# Single changes to a minibinder against GX474_08500

The target is GX474_08500, a bacterial protein of the UPF0102 family. Its binding site spans several strands, the adjoining loops and part of a helix. The binder has 68 residues, arranged as two helices joined by a loop.

Target sequence: MPTFVHREESMEGKKRDTLKTGRRGEELAVNYLKSKGFQIFHTNWRAGHKELDIVAGKDGTIHFIEVRSRSRGSIVSPEQTVDRSKQRMVMAAARIYMARYNIRAEARFDVMALVFGPEGTEGSDYELKYIPDAFTLLL

Starting binder: SELERLKAELERLRDRYTQLQEDIAEAAAEARKDPNNLTPEQEAAMAAYKKEYFTIMRELGRVERALQ

Predicted complex (target, then binder):
Amino acid sequence: MPTFVHREESMEGKKRDTLKTGRRGEELAVNYLKSKGFQIFHTNWRAGHKELDIVAGKDGTIHFIEVRSRSRGSIVSPEQTVDRSKQRMVMAAARIYMARYNIRAEARFDVMALVFGPEGTEGSDYELKYIPDAFTLLL
Amino acid sequence: SELERLKAELERLRDRYTQLQEDIAEAAAEARKDPNNLTPEQEAAMAAYKKEYFTIMRELGRVERALQ
């Protein structure tokens, strides 16, 4: 059983204090991906009812990154919240994306999990876990 | 020589990649203001940059393997 990545590489000096904005979560995810050598192609890409949070490239692979964020959330782990129905919808959107832009690269499906701390505390920072290849079925 | 030709191609590809990274970063930053309302010009530029990105990645892989 693979274990979760136990640390996040926080972007020191960044104070993202808005707990409820999905745009803030995506901005943090984008900054993290850039710091890891990803090239960002799109954010919030839509075609009809199909949506992709972040589309990025790294080392010739195209990555479709689903951003999951929660505030105060001790109820459910963000790493475990992308169900199979959502996975299938993201993969279908990715196929449309790759066809539209004539991309023939290997595709990977990742999750970026963010948990924001309570607003107004010295812990108003966030925790970020990047989970590569997160749509792979469990054993 | 073949080796010198391959090394020159590698350098050229790396230079193209560096410029492309800057162009994509600039385009992405400009698009950030309204990410769901890109102009036709912004869409065309991003499409061209993505095509070039994957072309360069494939060519870098080919040249690097040939140098091995």

Nothing here is measured: the structures are predictions, and every binding outcome is inferred from them. Each design makes one change to the parent, the best binder so far.

## 1. Position 24

This design has leucine in place of Ile24, a first-helix residue resting on the target's Gln39 and Phe41. It is expected to be a weaker binder, and the parent stays. No reliable pose emerges, so contacts cannot explain the loss.

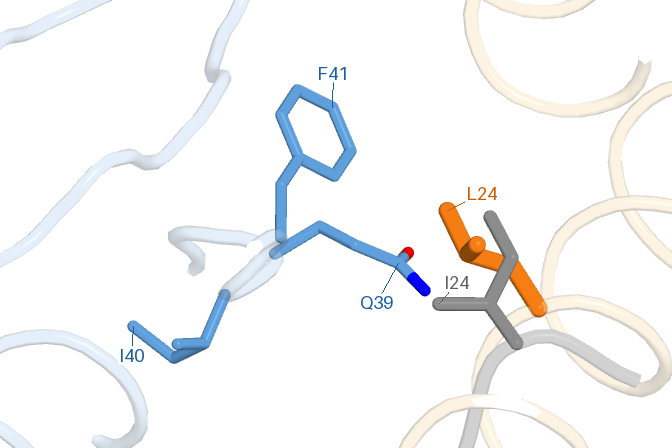
Leucine (orange) in place of Ile24 (gray), with target Gln39, Ile40 and Phe41 in blue. Each close-up shows one of several predicted models, with close polar atoms joined by dashes; the discussion ignores those that don't recur across predictions.

## 2. Position 57

Glutamine goes in place of Met57, which lies in the second helix against target loop residues Asp59 and Gly60. The modelled interface improves, and this design becomes the parent. Glutamine keeps both contacts and hydrogen-bonds to the backbone of Gly60. An amide probably suits this polar loop better than a hydrophobic side chain.

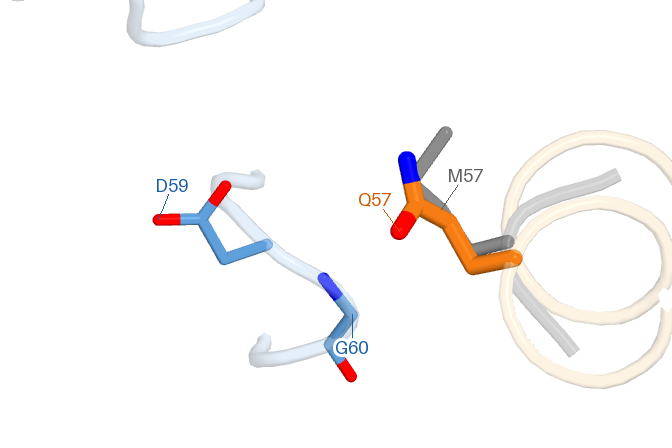
Glutamine in place of Met57, with target Asp59 and Gly60.

## 3. Position 53

The change is phenylalanine in place of Tyr53, whose ring meets target Gln39, Phe41 and Gly57 from the second helix. It is expected to hurt and is dropped. Phenylalanine touches the same residues, which points to the missing hydroxyl, a hydrogen-bond partner for the target's backbone in the starting model.

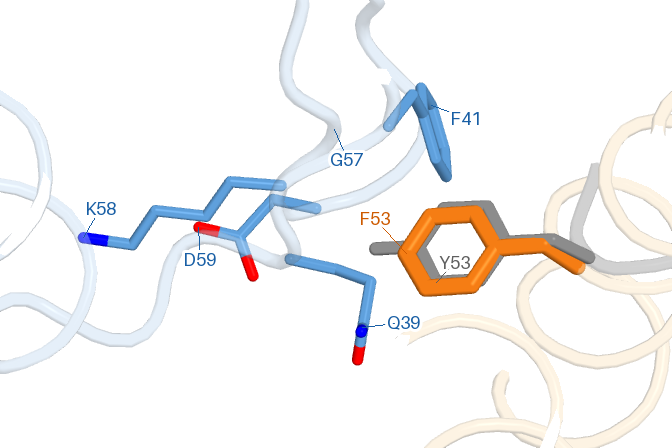
Phenylalanine in place of Tyr53, with target Gln39, Phe41 and Gly57 to Asp59.

## 4. Position 54

Histidine goes in place of Phe54, a second-helix residue nestled among target Phe41, Gly60, Thr61, Ile62, Ile103 and Ala105. The design is predicted to bind more weakly, so Phe54 stays. The binder sits differently, with histidine only grazing target Arg84. The largely hydrophobic pocket seems a poor home for a smaller, polar ring.

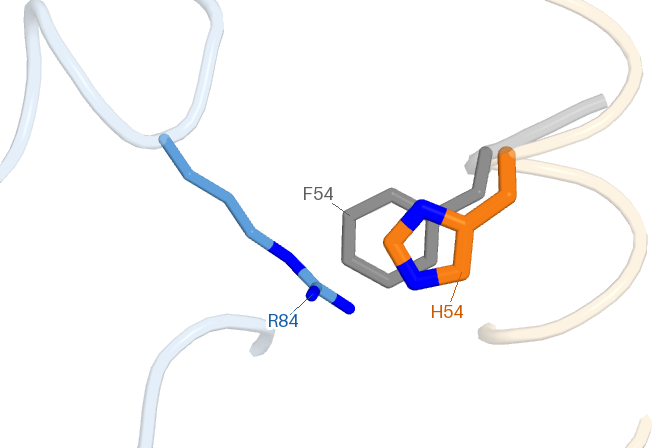
Histidine in place of Phe54, with target Arg84 and the parent overlaid on the new pose.

## 5. Position 36

This design carries methionine in place of Asn36, a loop residue that leans on target Arg46 and hydrogen-bonds to the target's backbone at Asn44 and Arg46. The change is predicted to be very damaging and is discarded. The binder cannot be placed with confidence, possibly because methionine lacks the amide for those bonds.

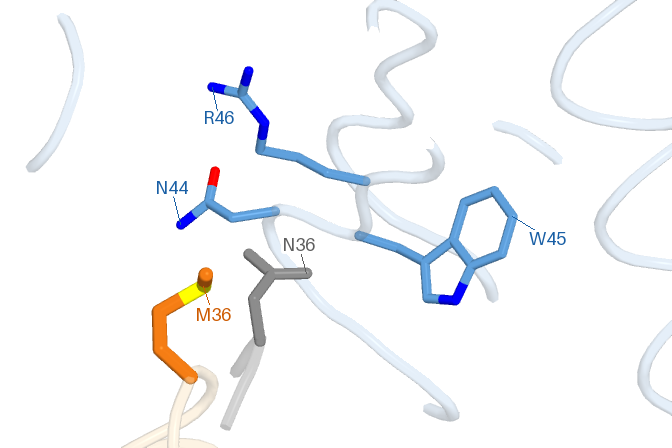
Methionine in place of Asn36, with target Asn44, Trp45 and Arg46.

## 6. Position 50

Serine goes in place of Lys50 in the second helix. The lysine contacts target Phe41, Tyr97, Tyr101 and Ile103, with hydrogen bonds to target His42 and Tyr97. The design is expected to be a much stronger binder and becomes the parent.

Serine touches only target Phe41 and Ile103, and binder Asn36 no longer leans on target Arg46. These reduced contacts do not explain the gain. Perhaps burying a long, charged side chain among aromatic rings costs more than its hydrogen bonds repay.

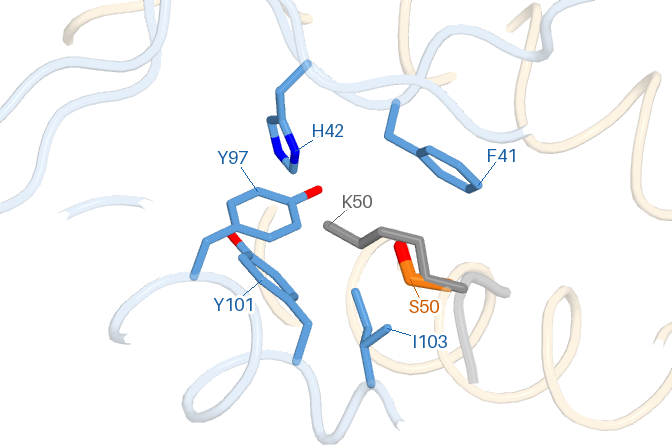
Serine in place of Lys50, with target Phe41, His42, Tyr97, Tyr101 and Ile103.

## 7. Position 35

The binder's loop receives leucine in place of Pro35, which sits against target Asn44. The modelled interface deteriorates sharply, and the parent stays. Leucine finds no lasting partner. Binder Ser50 gains a hydrogen bond to target Tyr97, but binder Gln21 and Arg32 lose hold of target Gln39 and Thr43, respectively. Proline's rigidity may help position both the loop and the first helix.

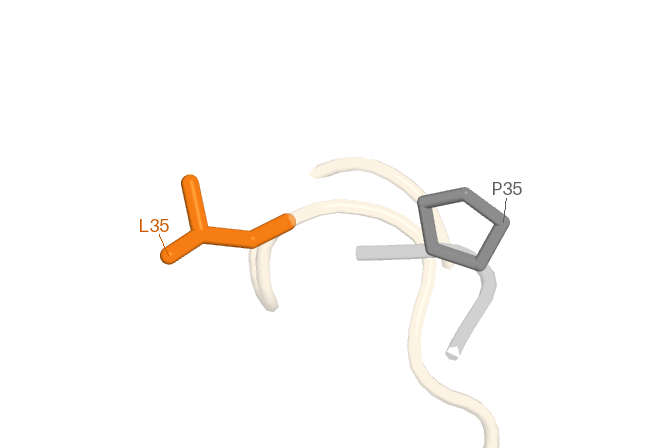
Leucine in place of Pro35, with the parent overlaid on the new pose and no target residue drawn.

## 8. Position 46

This design has phenylalanine in place of Met46, a second-helix neighbor of target Phe41 and His42. The change is predicted to be tolerated, without clear benefit, so methionine stays. The ring keeps both partners and adds target Tyr101, while binder Asn36 regains target Arg46. Either large hydrophobic side chain apparently serves.

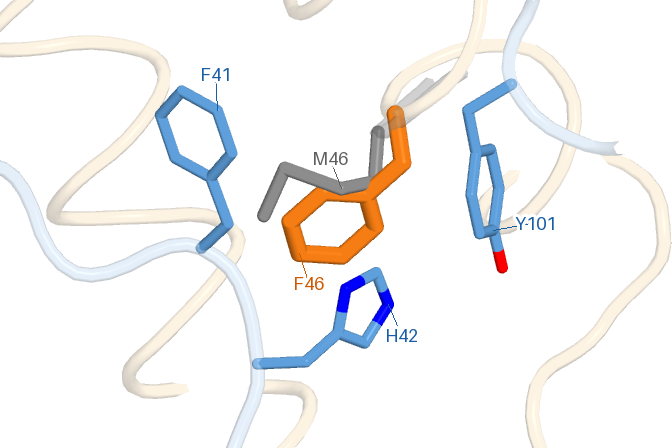
Phenylalanine in place of Met46, with target Phe41, His42 and Tyr101.

## 9. Position 32

Tyrosine goes in place of Arg32, which touches target Thr43 from the first helix and lies near the similarly charged target Lys34. The design is predicted to bind far more weakly and is set aside. Tyrosine presses against target Ile40 and Thr43. Binder Gln57 recovers its intermittent hydrogen bond to target Gly60, but the backbone of binder Gln21 loses its bond to target Gln39. The bulky ring may unseat the helix, outweighing any relief from repulsion.

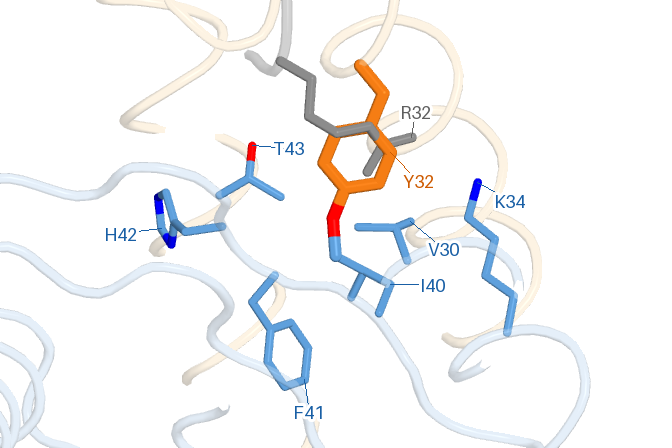
Tyrosine in place of Arg32, with target residues including Lys34, Ile40 and Thr43.

## 10. Position 32

The change is lysine in place of Arg32, the same neighbor of target Thr43 and Lys34. It is expected to help and is carried forward. Lysine only brushes Thr43, and binder Gln57 again bonds to the backbone of target Gly60. That bond also appears with tyrosine, and lysine keeps arginine's charge, so a slimmer side chain is the likelier explanation.

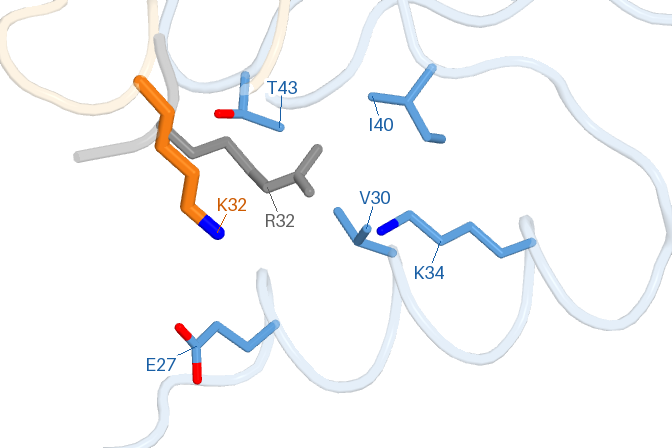
Lysine in place of Arg32, with target Glu27, Val30, Lys34, Ile40 and Thr43.

## 11. Position 43

Aspartate goes in place of Glu43, a second-helix residue that forms a salt bridge with target Arg100. The design is predicted to bind more tightly and becomes the parent. Aspartate rests against target Arg100 and Tyr101 and hydrogen-bonds to the latter. The shorter acid seems to trade the salt bridge for a closer fit to the target's helix.

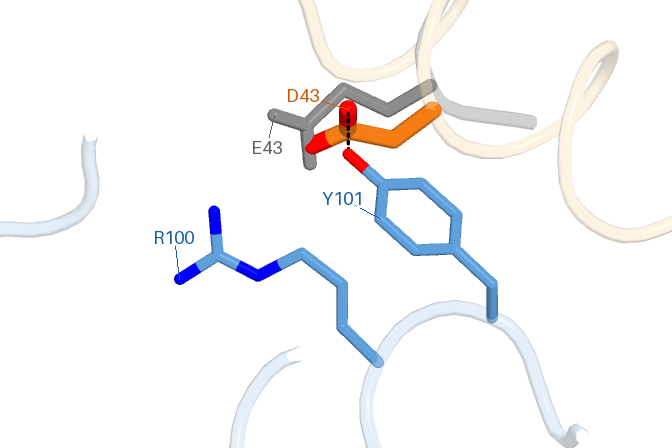
Aspartate in place of Glu43, with target Arg100 and Tyr101.

## 12. Position 21

The first helix receives asparagine in place of Gln21, which touches target Gln39 and also bonds to it through the binder's backbone. Predicted binding is essentially unchanged, and glutamine stays. Asparagine keeps the contact without the hydrogen bond, suggesting that this bond alone contributes little.

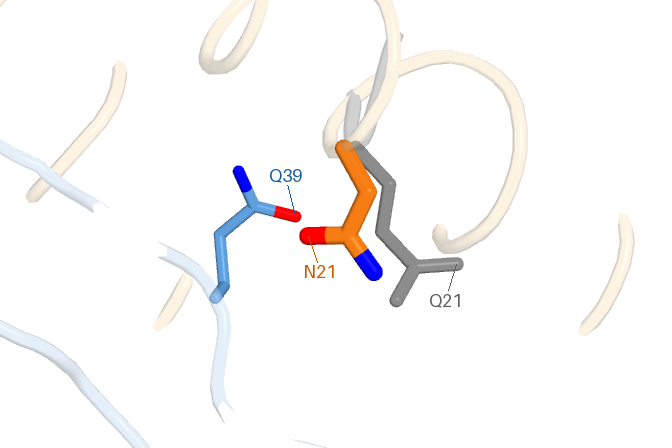
Asparagine in place of Gln21, with target Gln39.

## 13. Position 35

This design has threonine in place of Pro35, the loop's contact with target Asn44. It is expected to be a much weaker binder and is dropped. Threonine hydrogen-bonds to target Thr43, and the pose shifts. Binder Ser50, Lys51 and Phe54 pick up target Phe41, Asn102 and Gly57, respectively. However, binder Gln21 leaves target Gln39, and binder Asp43 and Met46 stop resting on target Tyr101. As with leucine, the loop probably misses proline's constraint.

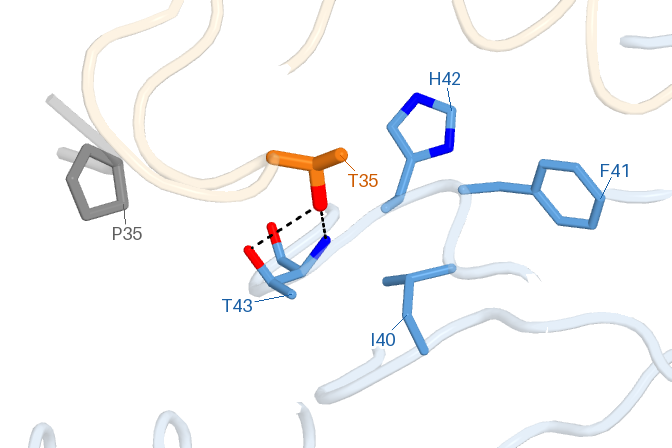
Threonine in place of Pro35, with target Ile40 to Thr43 and the parent overlaid on the new pose.

## 14. Position 54

Leucine goes in place of Phe54, in the pocket formed by target Phe41, Gly60, Thr61, Ile62, Ile103 and Ala105. The modelled interface deteriorates greatly, so the parent stays. Leucine reaches only Phe41 and Gly60, and binder Tyr53 loses its hydrogen bond to the backbone of target Gly57. Hydrophobicity appears insufficient without the reach of a large ring.

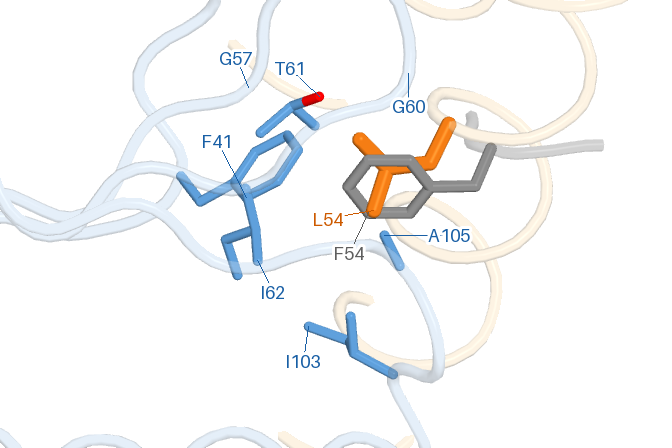
Leucine in place of Phe54, with target residues including Phe41, Gly60, Ile62 and Ile103.

## 15. Position 54

The same pocket receives tyrosine in place of Phe54. The change is predicted to be tolerated but brings no clear gain, and phenylalanine stays. Tyrosine contacts target Phe41, Gly60, Thr61 and Ala105 and hydrogen-bonds to the backbone of Thr61. That bond may offset the lost contact with target Ile62 and Ile103.

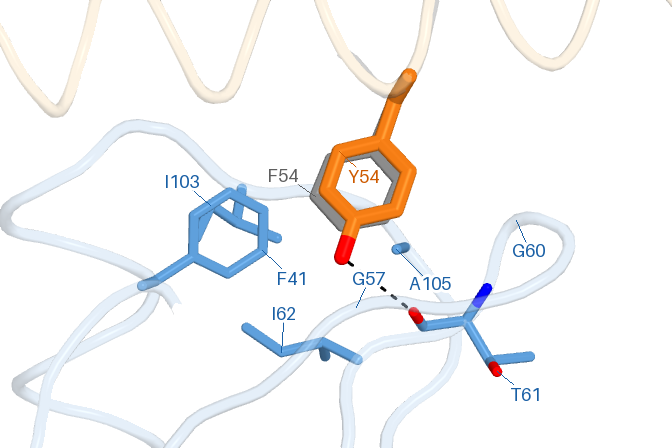
Tyrosine in place of Phe54, with target residues including Phe41, Gly60, Thr61 and Ala105.

## 16. Position 38

Valine goes in place of Leu38, a loop residue that just skims target His42, Trp45 and Tyr101. The change is expected to hurt badly and is discarded. Valine has no consistent target partner, and binder Pro35 loses target Asn44. Leucine may support a loop shape that the shorter, beta-branched valine cannot.

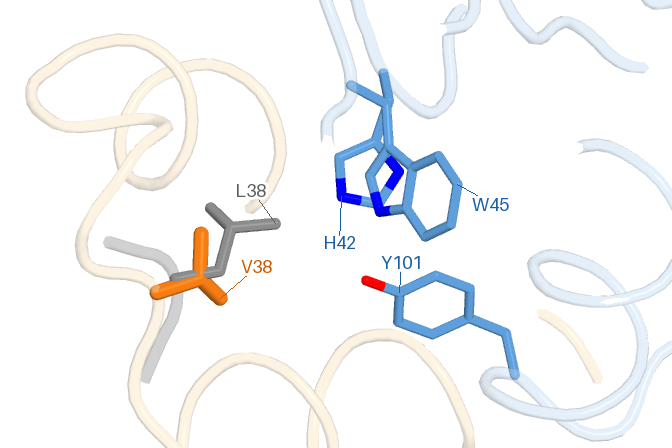
Valine in place of Leu38, with target His42, Trp45 and Tyr101.

## The resulting binder

Design 11 is the best, carrying Lys32, Asp43, Ser50 and Gln57. It is predicted to bind far more tightly than the starting binder, through a confidently modelled interface.

Final sequence: SELERLKAELERLRDRYTQLQEDIAEAAAEAKKDPNNLTPEQDAAMAAYSKEYFTIQRELGRVERALQ

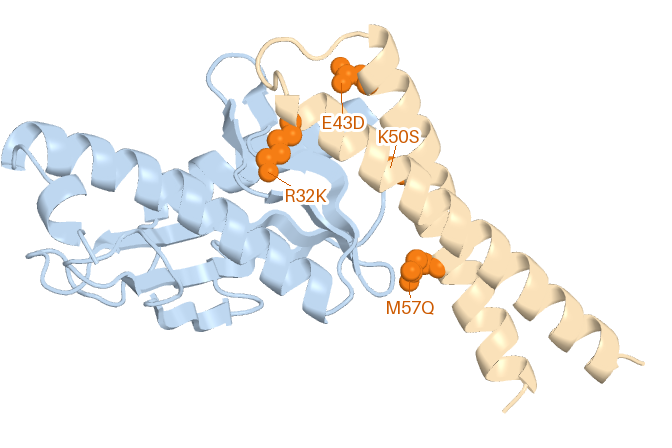
The final complex, with the target pale blue, the binder pale orange and side chains that differ from the start as orange spheres.

## What this target wants

The predictions favor a hydrophobic core around target Phe41, supplied by binder Ile24, Met46, Tyr53 and Phe54. Position 54 calls for phenylalanine or tyrosine over histidine or leucine. Position 53 does better with its hydroxyl, position 24 prefers isoleucine to leucine, and position 46 accepts methionine or phenylalanine. Beside this core, small, neutral serine is strongly favored over lysine at position 50.

At the edges, the models favor binder Gln57 against the backbone of target Gly60, and binder Asp43 against target Arg100 and Tyr101. Either amide serves at binder position 21, while position 32 favors lysine over arginine and fares poorly with tyrosine.

The predictions also favor leaving the binder's Pro35, Asn36 and Leu38 alone. Every replacement tried at these loop positions brings a large predicted loss, even where the original residue makes only light contact with the target.